# Side-chain preferences of a nanobody designed against SdhE

The target is the FAD assembly factor SdhE from a gammaproteobacterium, a small protein that helps attach flavin to succinate dehydrogenase. The site addressed here combines a helical surface with adjoining loops.

Target sequence: MSSPAAEYSELKWRCRRGMLELDILLNDYLDRHYATMSHEQGALFSEVLDYPDQVLLDLLLGNMQSSDVRVNSMITEIQKINQP

Starting nanobody (VHH) sequence: QVQLVESGGGLVQTGGSLRLSCAASGRTFSIVLMGWFRQAPGKEREFVSSILIRRGTEFYANSVKGRFTISRDNAKNTVYLQMNSLKAEDTAVYYCAATVRSPGASPGEREYHYWGQGTQVTVSS

Computed backbone of the complex, before any changes:
Amino acid sequence: MSSPAAEYSELKWRCRRGMLELDILLNDYLDRHYATMSHEQGALFSEVLDYPDQVLLDLLLGNMQSSDVRVNSMITEIQKINQP
Amino acid sequence: QVQLVESGGGLVQTGGSLRLSCAASGRTFSIVLMGWFRQAPGKEREFVSSILIRRGTEFYANSVKGRFTISRDNAKNTVYLQMNSLKAEDTAVYYCAATVRSPGASPGEREYHYWGQGTQVTVSS
Repeated sequence: MSSPAAEYSELKWRCRRGMLELDILLNDYLDRHYATMSHEQGALFSEVLDYPDQVLLDLLLGNMQSSDVRVNSMITEIQKINQP
Repeated sequence: QVQLVESGGGLVQTGGSLRLSCAASGRTFSIVLMGWFRQAPGKEREFVSSILIRRGTEFYANSVKGRFTISRDNAKNTVYLQMNSLKAEDTAVYYCAATVRSPGASPGEREYHYWGQGTQVTVSS
């Protein structure tokens, strides 16, 4: 992995999907968790950010599940930011 | 452009199995996601399953998880849907769909860019 500052900036930039709901959820999740993410969690988040927007949206809306339980767990954590 | 052709539909009894195939042709290198939808008469088309072509990560609607398995053969540009433990409510026309990577595509738009003609699956009790 590159330096922590470069990694954060790359992930932050990738959170910008052009859909307000996705942008808010992804950006807030990253900012709340980045300082404590393990390398494994960061790699998983990077993988999730590579998903097409319709897949990511359907996961977040509960319309589908992944075969990878780690992805499902992360999606659940991202969903929790709906609570102020 | 991409063309999708489904096959493998038919009549099967409750508890039975079928395997659907979707062969892609054309500019298949651009495909990033392939999946299956279904539509029963009088109902809206609904998501069934999809797979990311490069990573192989699979996704399932809650109603089919544990019974259906999606898989791919990248050498043949084909995805499969293995449907086990079939129920009457699985009766529908099943459509293959694909999403392609396209420069300049609007971020945040949700779309499957290409669709097959559909294949009928009928589960009799």

Residues are numbered sequentially along each chain, without an antibody numbering scheme. The site's helical part includes target Glu47, Asp50, Gln54, Val55 and Leu59, while its loops supply Tyr51, Pro52 and the stretch from Gly62 to Asp68.

All structures and effects on binding are plausible estimates from a structure prediction model, and none has been measured. Each design is made from and compared with the reference, the best design up to that point. Mutations are always in the binder.

## Position 59 of CDR2

The first design combines phenylalanine 59 to aspartate with threonine 99 to asparagine, and is strongly disfavored by the calculation. In the reference, Phe59 lies against target Tyr51, Val55, Leu59, Met64 and Ser66, and Thr99 in CDR3 hydrogen-bonds to target Gln54. The mutant has no reliable binding mode. A carboxylate probably suits this largely nonpolar patch poorly, although either mutation could contribute.

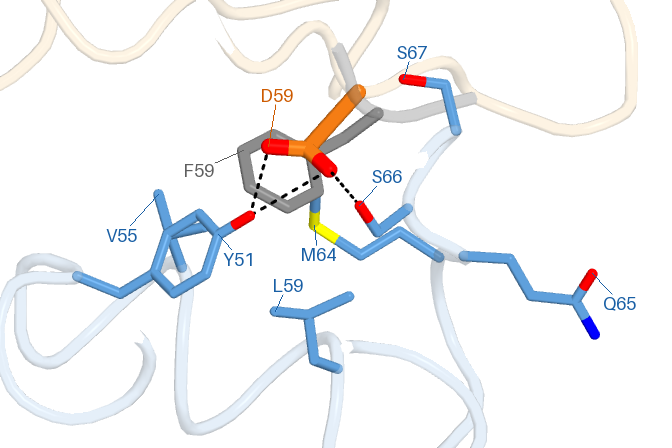
Phenylalanine 59 to aspartate near target Tyr51, Val55, Leu59 and Met64, with the old side chain gray, the new one orange and target residues blue. Each close-up shows one of several predicted models, with close polar atoms joined by dashes; the text counts only contacts that most of the models share.

With phenylalanine 59 to arginine and arginine 110 to tyrosine, predicted binding is greatly reduced. Arg110, in CDR3, only grazes target Gln54 in the reference, so suspicion falls on the charge introduced at position 59. The model cannot place this binder with confidence, and the two effects remain unseparated.

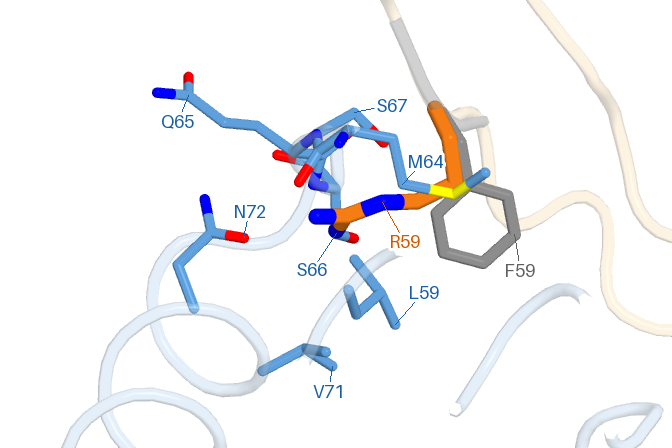
Phenylalanine 59 to arginine, overlaid on the earlier pose, near target Leu59, Met64 and Val71.

Pairing phenylalanine 59 to alanine with glycine 108 to threonine also has a large negative predicted effect, and no dependable complex emerges. A methyl group presumably cannot fill the space of the ring. Gly108 has no consistent target contact, but replacing it could alter the shape of CDR3.

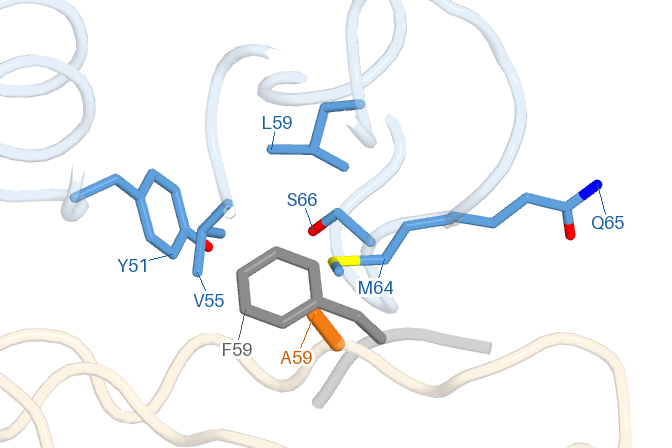
Phenylalanine 59 to alanine near target Tyr51, Val55, Leu59 and Met64.

## The acidic edge and neighboring contacts

The design carrying arginine 55 to tyrosine and proline 107 to leucine outperforms the reference in silico. Arg55 in CDR2 forms salt bridges with target Glu47 and Asp50, whereas Tyr55 rests against both and hydrogen-bonds to Asp50. Binder Arg54 now pairs with Asp50 and binder Thr57 bonds to Glu47, so the acidic residues keep polar partners. In CDR3, Leu107 brushes target Arg17, Gly18 and Asp53, where proline had no stable contact. The gain belongs to the pair, and both mutations enter the reference.

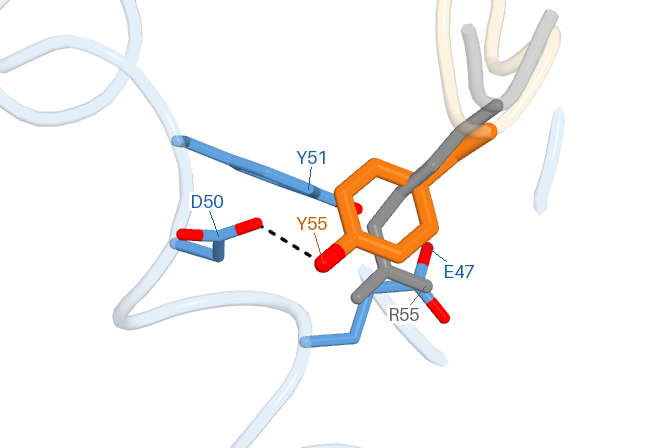
Arginine 55 to tyrosine beside target Glu47, Asp50 and Tyr51.

Changing leucine 52 to glutamine makes the nanobody much less likely to bind, by the model. Leu52 in CDR2 sits against the rings of target Tyr51 and Pro52, and with glutamine the complex is no longer confidently modelled. A polar amide is probably a poor cover for these rings.

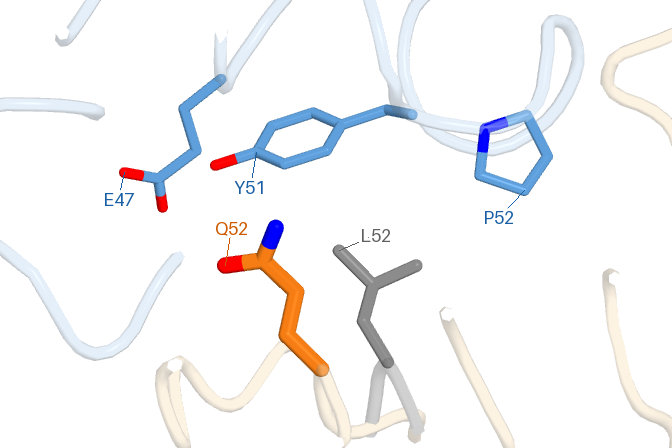
Leucine 52 to glutamine beside target Glu47, Tyr51 and Pro52.

Glutamate 111 to proline, in CDR3, is heavily disfavored by the calculation. The backbone hydrogen bond from position 111 to target Gln54 gives way to simple packing, and binder Arg110 loses its contact with target Met19. Proline has no amide hydrogen and restricts the backbone, so it may distort this part of the loop.

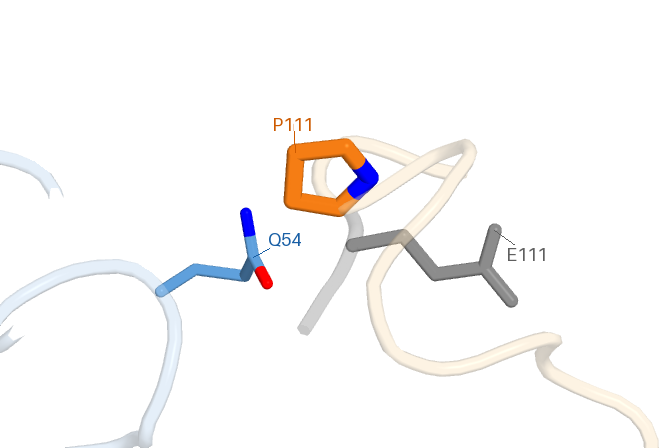
Glutamate 111 to proline beside target Gln54.

For leucine 33 to methionine, in CDR1, the predicted effect is negative. Leucine touches target Gln54 and Val55, while methionine shifts to Pro52 and Val55. Binder Leu52 loses its own contact with Pro52, although framework Asn62 gains a hydrogen bond to the backbone of target Gly62. The flexible methionine may disturb packing that the branched leucine supports.

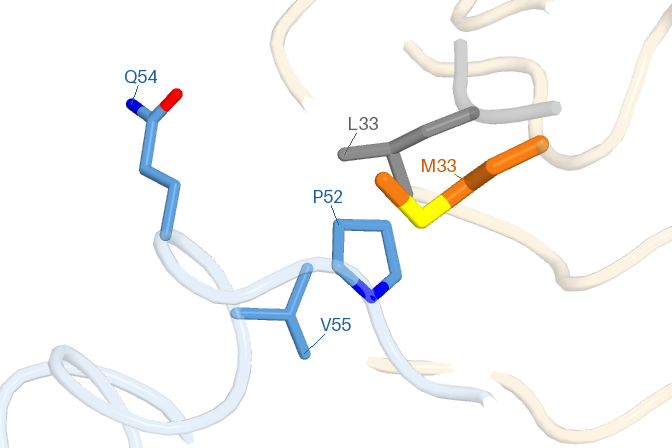
Leucine 33 to methionine near target Pro52, Gln54 and Val55.

Phenylalanine 59 to serine, made alone, underperforms badly in silico and leaves no credible binding mode. This design isolates the position, showing that a change here suffices for a large predicted loss. Together with the aspartate, arginine and alanine designs, it suggests that the patch formed by target Tyr51, Val55, Leu59 and Met64 needs a bulky nonpolar partner.

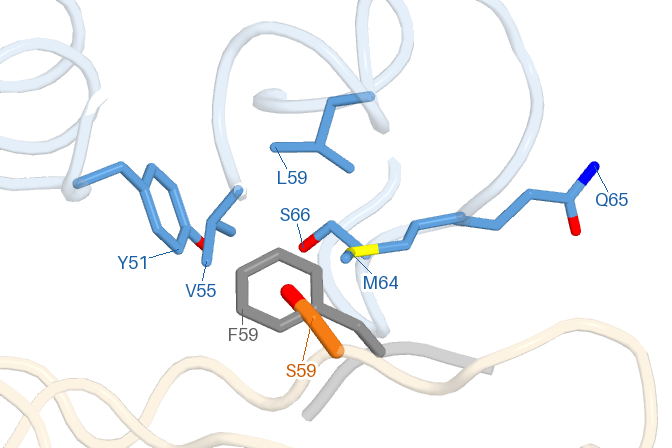
Phenylalanine 59 to serine near target Tyr51, Val55, Leu59 and Met64.

With leucine 52 to isoleucine, predicted binding is improved. Isoleucine keeps the contact with target Tyr51 but not with Pro52, and binder Arg110 leaves target Met19. Elsewhere, binder Glu58 adds hydrogen bonds to target Ser66 and Ser67, and binder Asn62 bonds to the backbone of target Gly62. Branching nearer the backbone may seat CDR2 better while keeping the position nonpolar. Ile52 is carried forward.

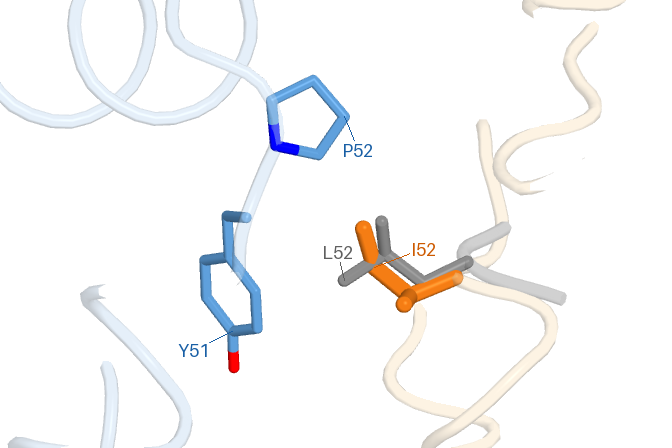
Leucine 52 to isoleucine beside target Tyr51 and Pro52.

Leucine 33 to tyrosine leaves predicted binding essentially unchanged. In the current reference leucine lies against target Pro52 and Val55, and tyrosine does the same. Binder Phe59 gains packing on target Gln65 and binder Glu111 on Pro52, but binder Glu58 and Asn62 lose hydrogen bonds to the target loop. These shifts may cancel, and the reference keeps leucine.

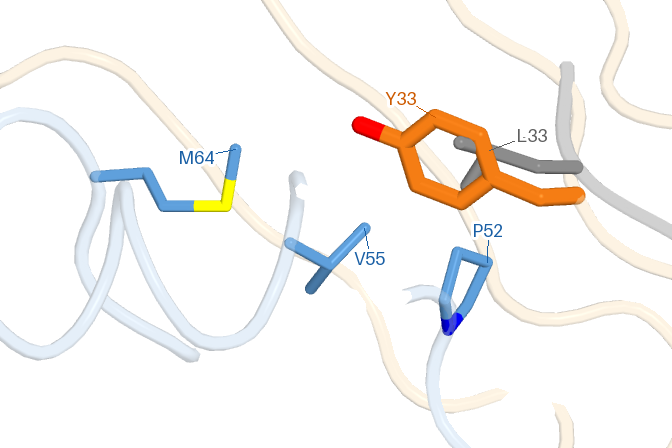
Leucine 33 to tyrosine near target Pro52, Val55 and Met64.

## Position 55 of CDR2 and position 110 of CDR3

Tyrosine 55 to aspartate sharply reduces predicted binding, and the model finds no trustworthy placement. The mutation removes the ring that lies against target Glu47 and Asp50 and puts a negative charge beside them, where repulsion is likely.

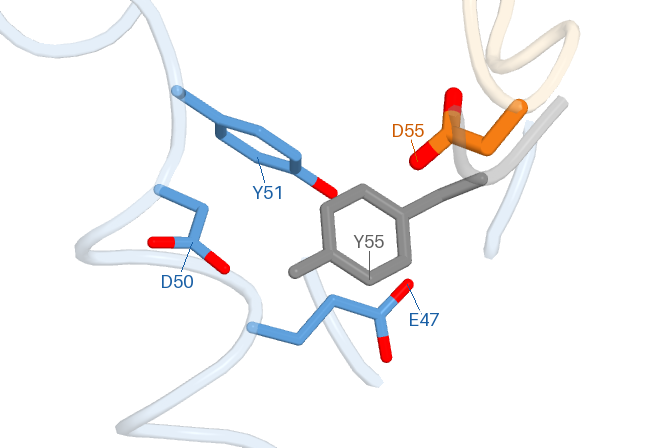
Tyrosine 55 to aspartate beside target Glu47, Asp50 and Tyr51.

A design combining tyrosine 55 to arginine with arginine 110 to leucine is far less likely to bind, by the model. Arg55 touches target Glu47 and forms a salt bridge with Asp50, but the bonds from binder Arg54 and Thr57 to these residues disappear, as does that from binder Glu58 to target Ser66. In this reference Arg110 forms a salt bridge with target Asp53 and bonds to the backbone of target Arg17. Leu110 merely rests on target Pro52, so either mutation could be costly.

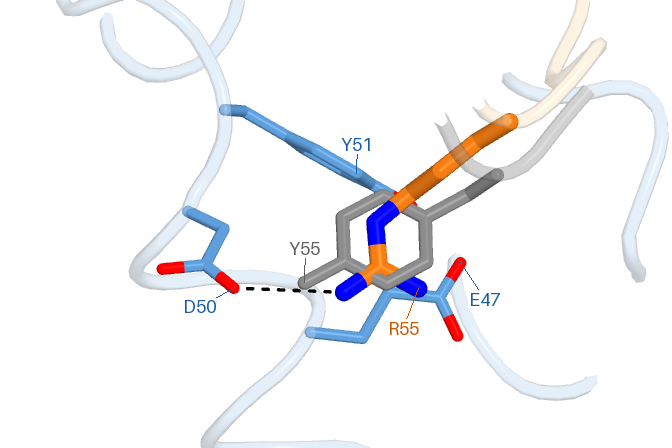
Tyrosine 55 to arginine beside target Glu47, Asp50 and Tyr51.

The predicted effect of tyrosine 55 to histidine is strongly negative. Histidine retains the contact with target Glu47 and the hydrogen bond to Asp50, but no longer packs against Asp50. Binder Tyr112 gains contact with target Gln54, while binder Glu58, Asn62 and Lys65 lose hydrogen bonds along target Gln65 to Ser67. The smaller ring may seat the binder differently, though the local change hardly explains so large a loss.

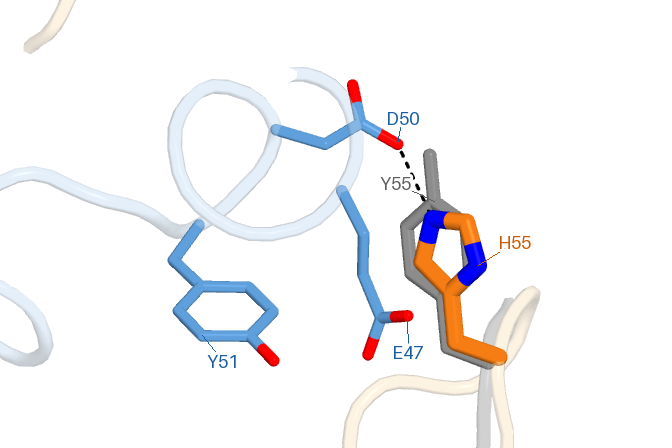
Tyrosine 55 to histidine beside target Glu47, Asp50 and Tyr51.

Tyrosine 55 to lysine falls far short of the reference in silico. Lysine touches only target Glu47 and forms no salt bridge. Binder Arg54 and Thr57 again lose their acidic partners, and binder Glu58 its bond to target Ser66. Complementary charge apparently cannot replace the fit of tyrosine.

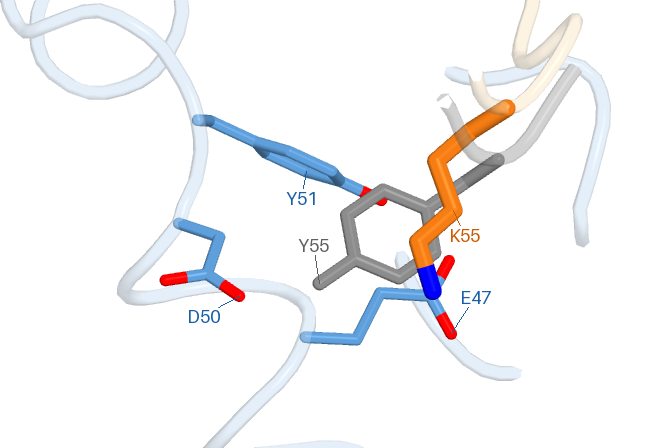
Tyrosine 55 to lysine beside target Glu47, Asp50 and Tyr51.

Arginine 110 to leucine, now on its own, is disfavored by the calculation. Leucine barely reaches target Gln54 and cannot reproduce the polar bonds to target Asp53 and Arg17, which plausibly accounts for the loss. The penalty is smaller than when Arg55 accompanies it, suggesting that both mutations count against that earlier design.

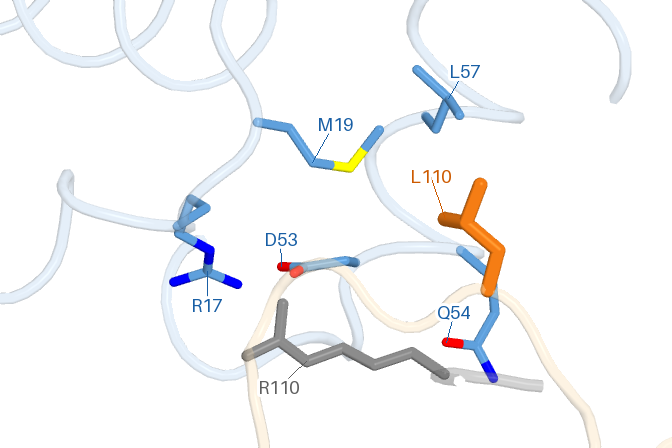
Arginine 110 to leucine near target Arg17, Asp53 and Gln54.

## Along the CDR2 and CDR3 contact surfaces

Glutamate 58 to tryptophan, in CDR2, has a positive predicted effect. The backbone pairing with target Ser67 persists, and tryptophan adds packing and further hydrogen bonding to that residue, while the bond to Ser66 is lost. Binder Phe59 and Tyr60 gain side-chain contacts with target Gln65 as binder Lys65 lets go of the loop. The broad indole probably covers this edge better than a carboxylate does. Trp58 joins the reference.

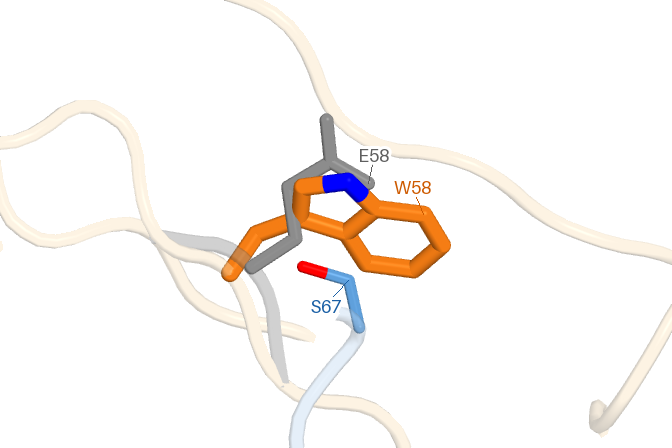
Glutamate 58 to tryptophan beside target Ser67.

Isoleucine 52 to asparagine together with tyrosine 112 to serine greatly reduces predicted binding, leaving the binder's position uncertain. Ile52 rests on target Tyr51, whereas Tyr112 in CDR3 only skims target Gln54. By analogy with glutamine, the amide at position 52 is the likelier cause, but this design does not isolate it.

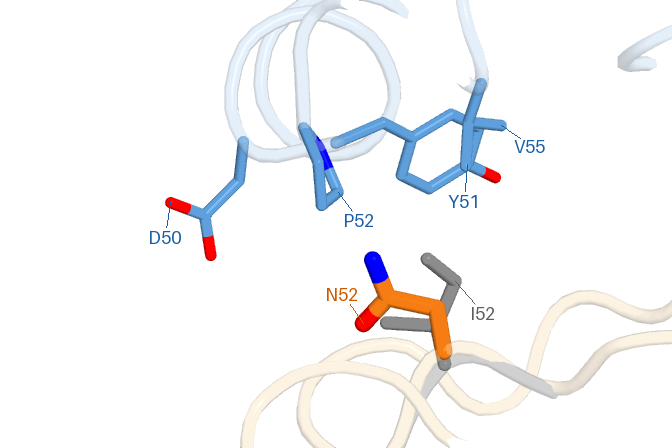
Isoleucine 52 to asparagine, overlaid on the earlier pose, near target Tyr51, Pro52 and Val55.

Tyrosine 55 to isoleucine is strongly disfavored by the calculation. Isoleucine makes only glancing contact with target Glu47 and Tyr51 and cannot hydrogen-bond to Asp50, which also loses its salt bridge with binder Arg54. New packing of binder Ile52 on target Pro52 and binder Leu107 on target Arg17 does not compensate. Nonpolar character alone seems insufficient here.

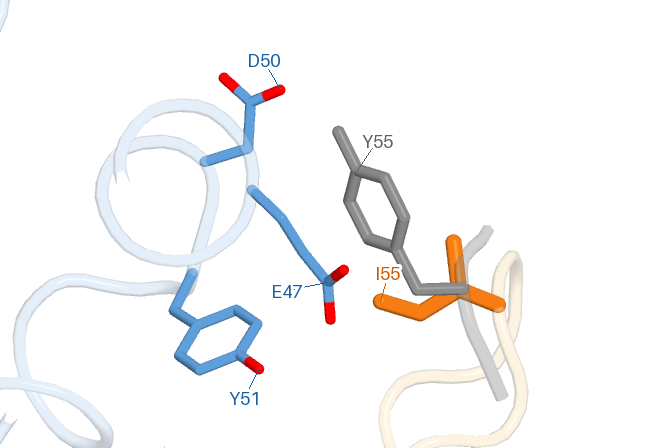
Tyrosine 55 to isoleucine beside target Glu47, Asp50 and Tyr51.

With glutamate 111 to aspartate and tyrosine 112 to threonine, predicted binding is about the same. Asp111 loses the backbone bond to target Gln54 and just brushes Pro52, while Thr112 makes no lasting contact. Binder Leu33 and Thr99 also release Gln54, but binder Arg101 gains a bond to the backbone of target Asp50. The Gln54 contacts thus appear replaceable, and the proline penalty at position 111 probably reflects more than a lost bond. Neither mutation is kept.

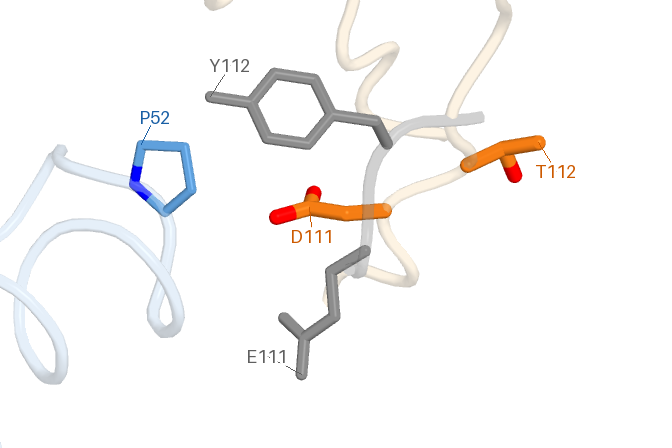
Glutamate 111 to aspartate and tyrosine 112 to threonine near target Pro52, with the old binder overlaid on the new pose.

## The interface as a whole

The best design carries leucine 52 to isoleucine, arginine 55 to tyrosine, glutamate 58 to tryptophan and proline 107 to leucine. Its interface is confidently modelled, and its predicted binding is greatly improved over the start.

Final sequence: QVQLVESGGGLVQTGGSLRLSCAASGRTFSIVLMGWFRQAPGKEREFVSSIIIRYGTWFYANSVKGRFTISRDNAKNTVYLQMNSLKAEDTAVYYCAATVRSPGASLGEREYHYWGQGTQVTVSS

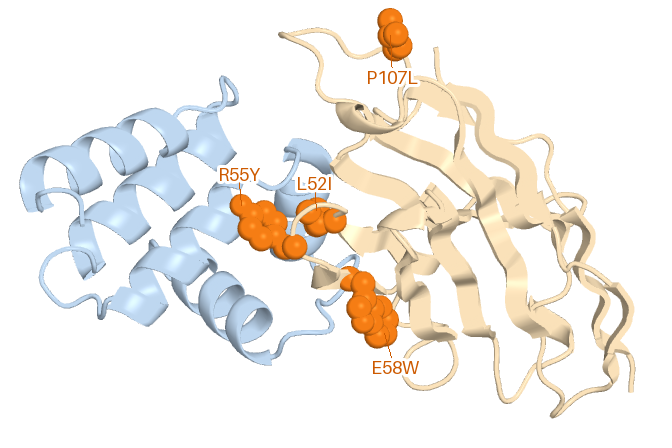
The final complex, with the target pale blue, the binder pale orange and the side chains that differ from the start as orange spheres.

The predictions favor an interface carried mainly by CDR2. They favor phenylalanine at binder position 59, on the nonpolar patch around target Val55 and Met64, and a branched aliphatic residue at 52, preferably isoleucine, against target Tyr51. Beside target Glu47 and Asp50 they favor tyrosine at 55, whose ring and hydroxyl offer both packing and hydrogen bonding, supported by binder Arg54 and Thr57. Tryptophan suits position 58, where it covers target Ser67 while the backbones of binder residues 58 and 60 pair with the target loop.

At the periphery, the model accepts leucine or tyrosine at binder position 33, tolerates aspartate at 111 with threonine at 112, and prefers arginine to leucine at 110. It argues against small or charged residues at 59, amides at 52, methionine at 33, proline at 111, and trading the tyrosine at 55 for a charged, aliphatic or smaller aromatic side chain.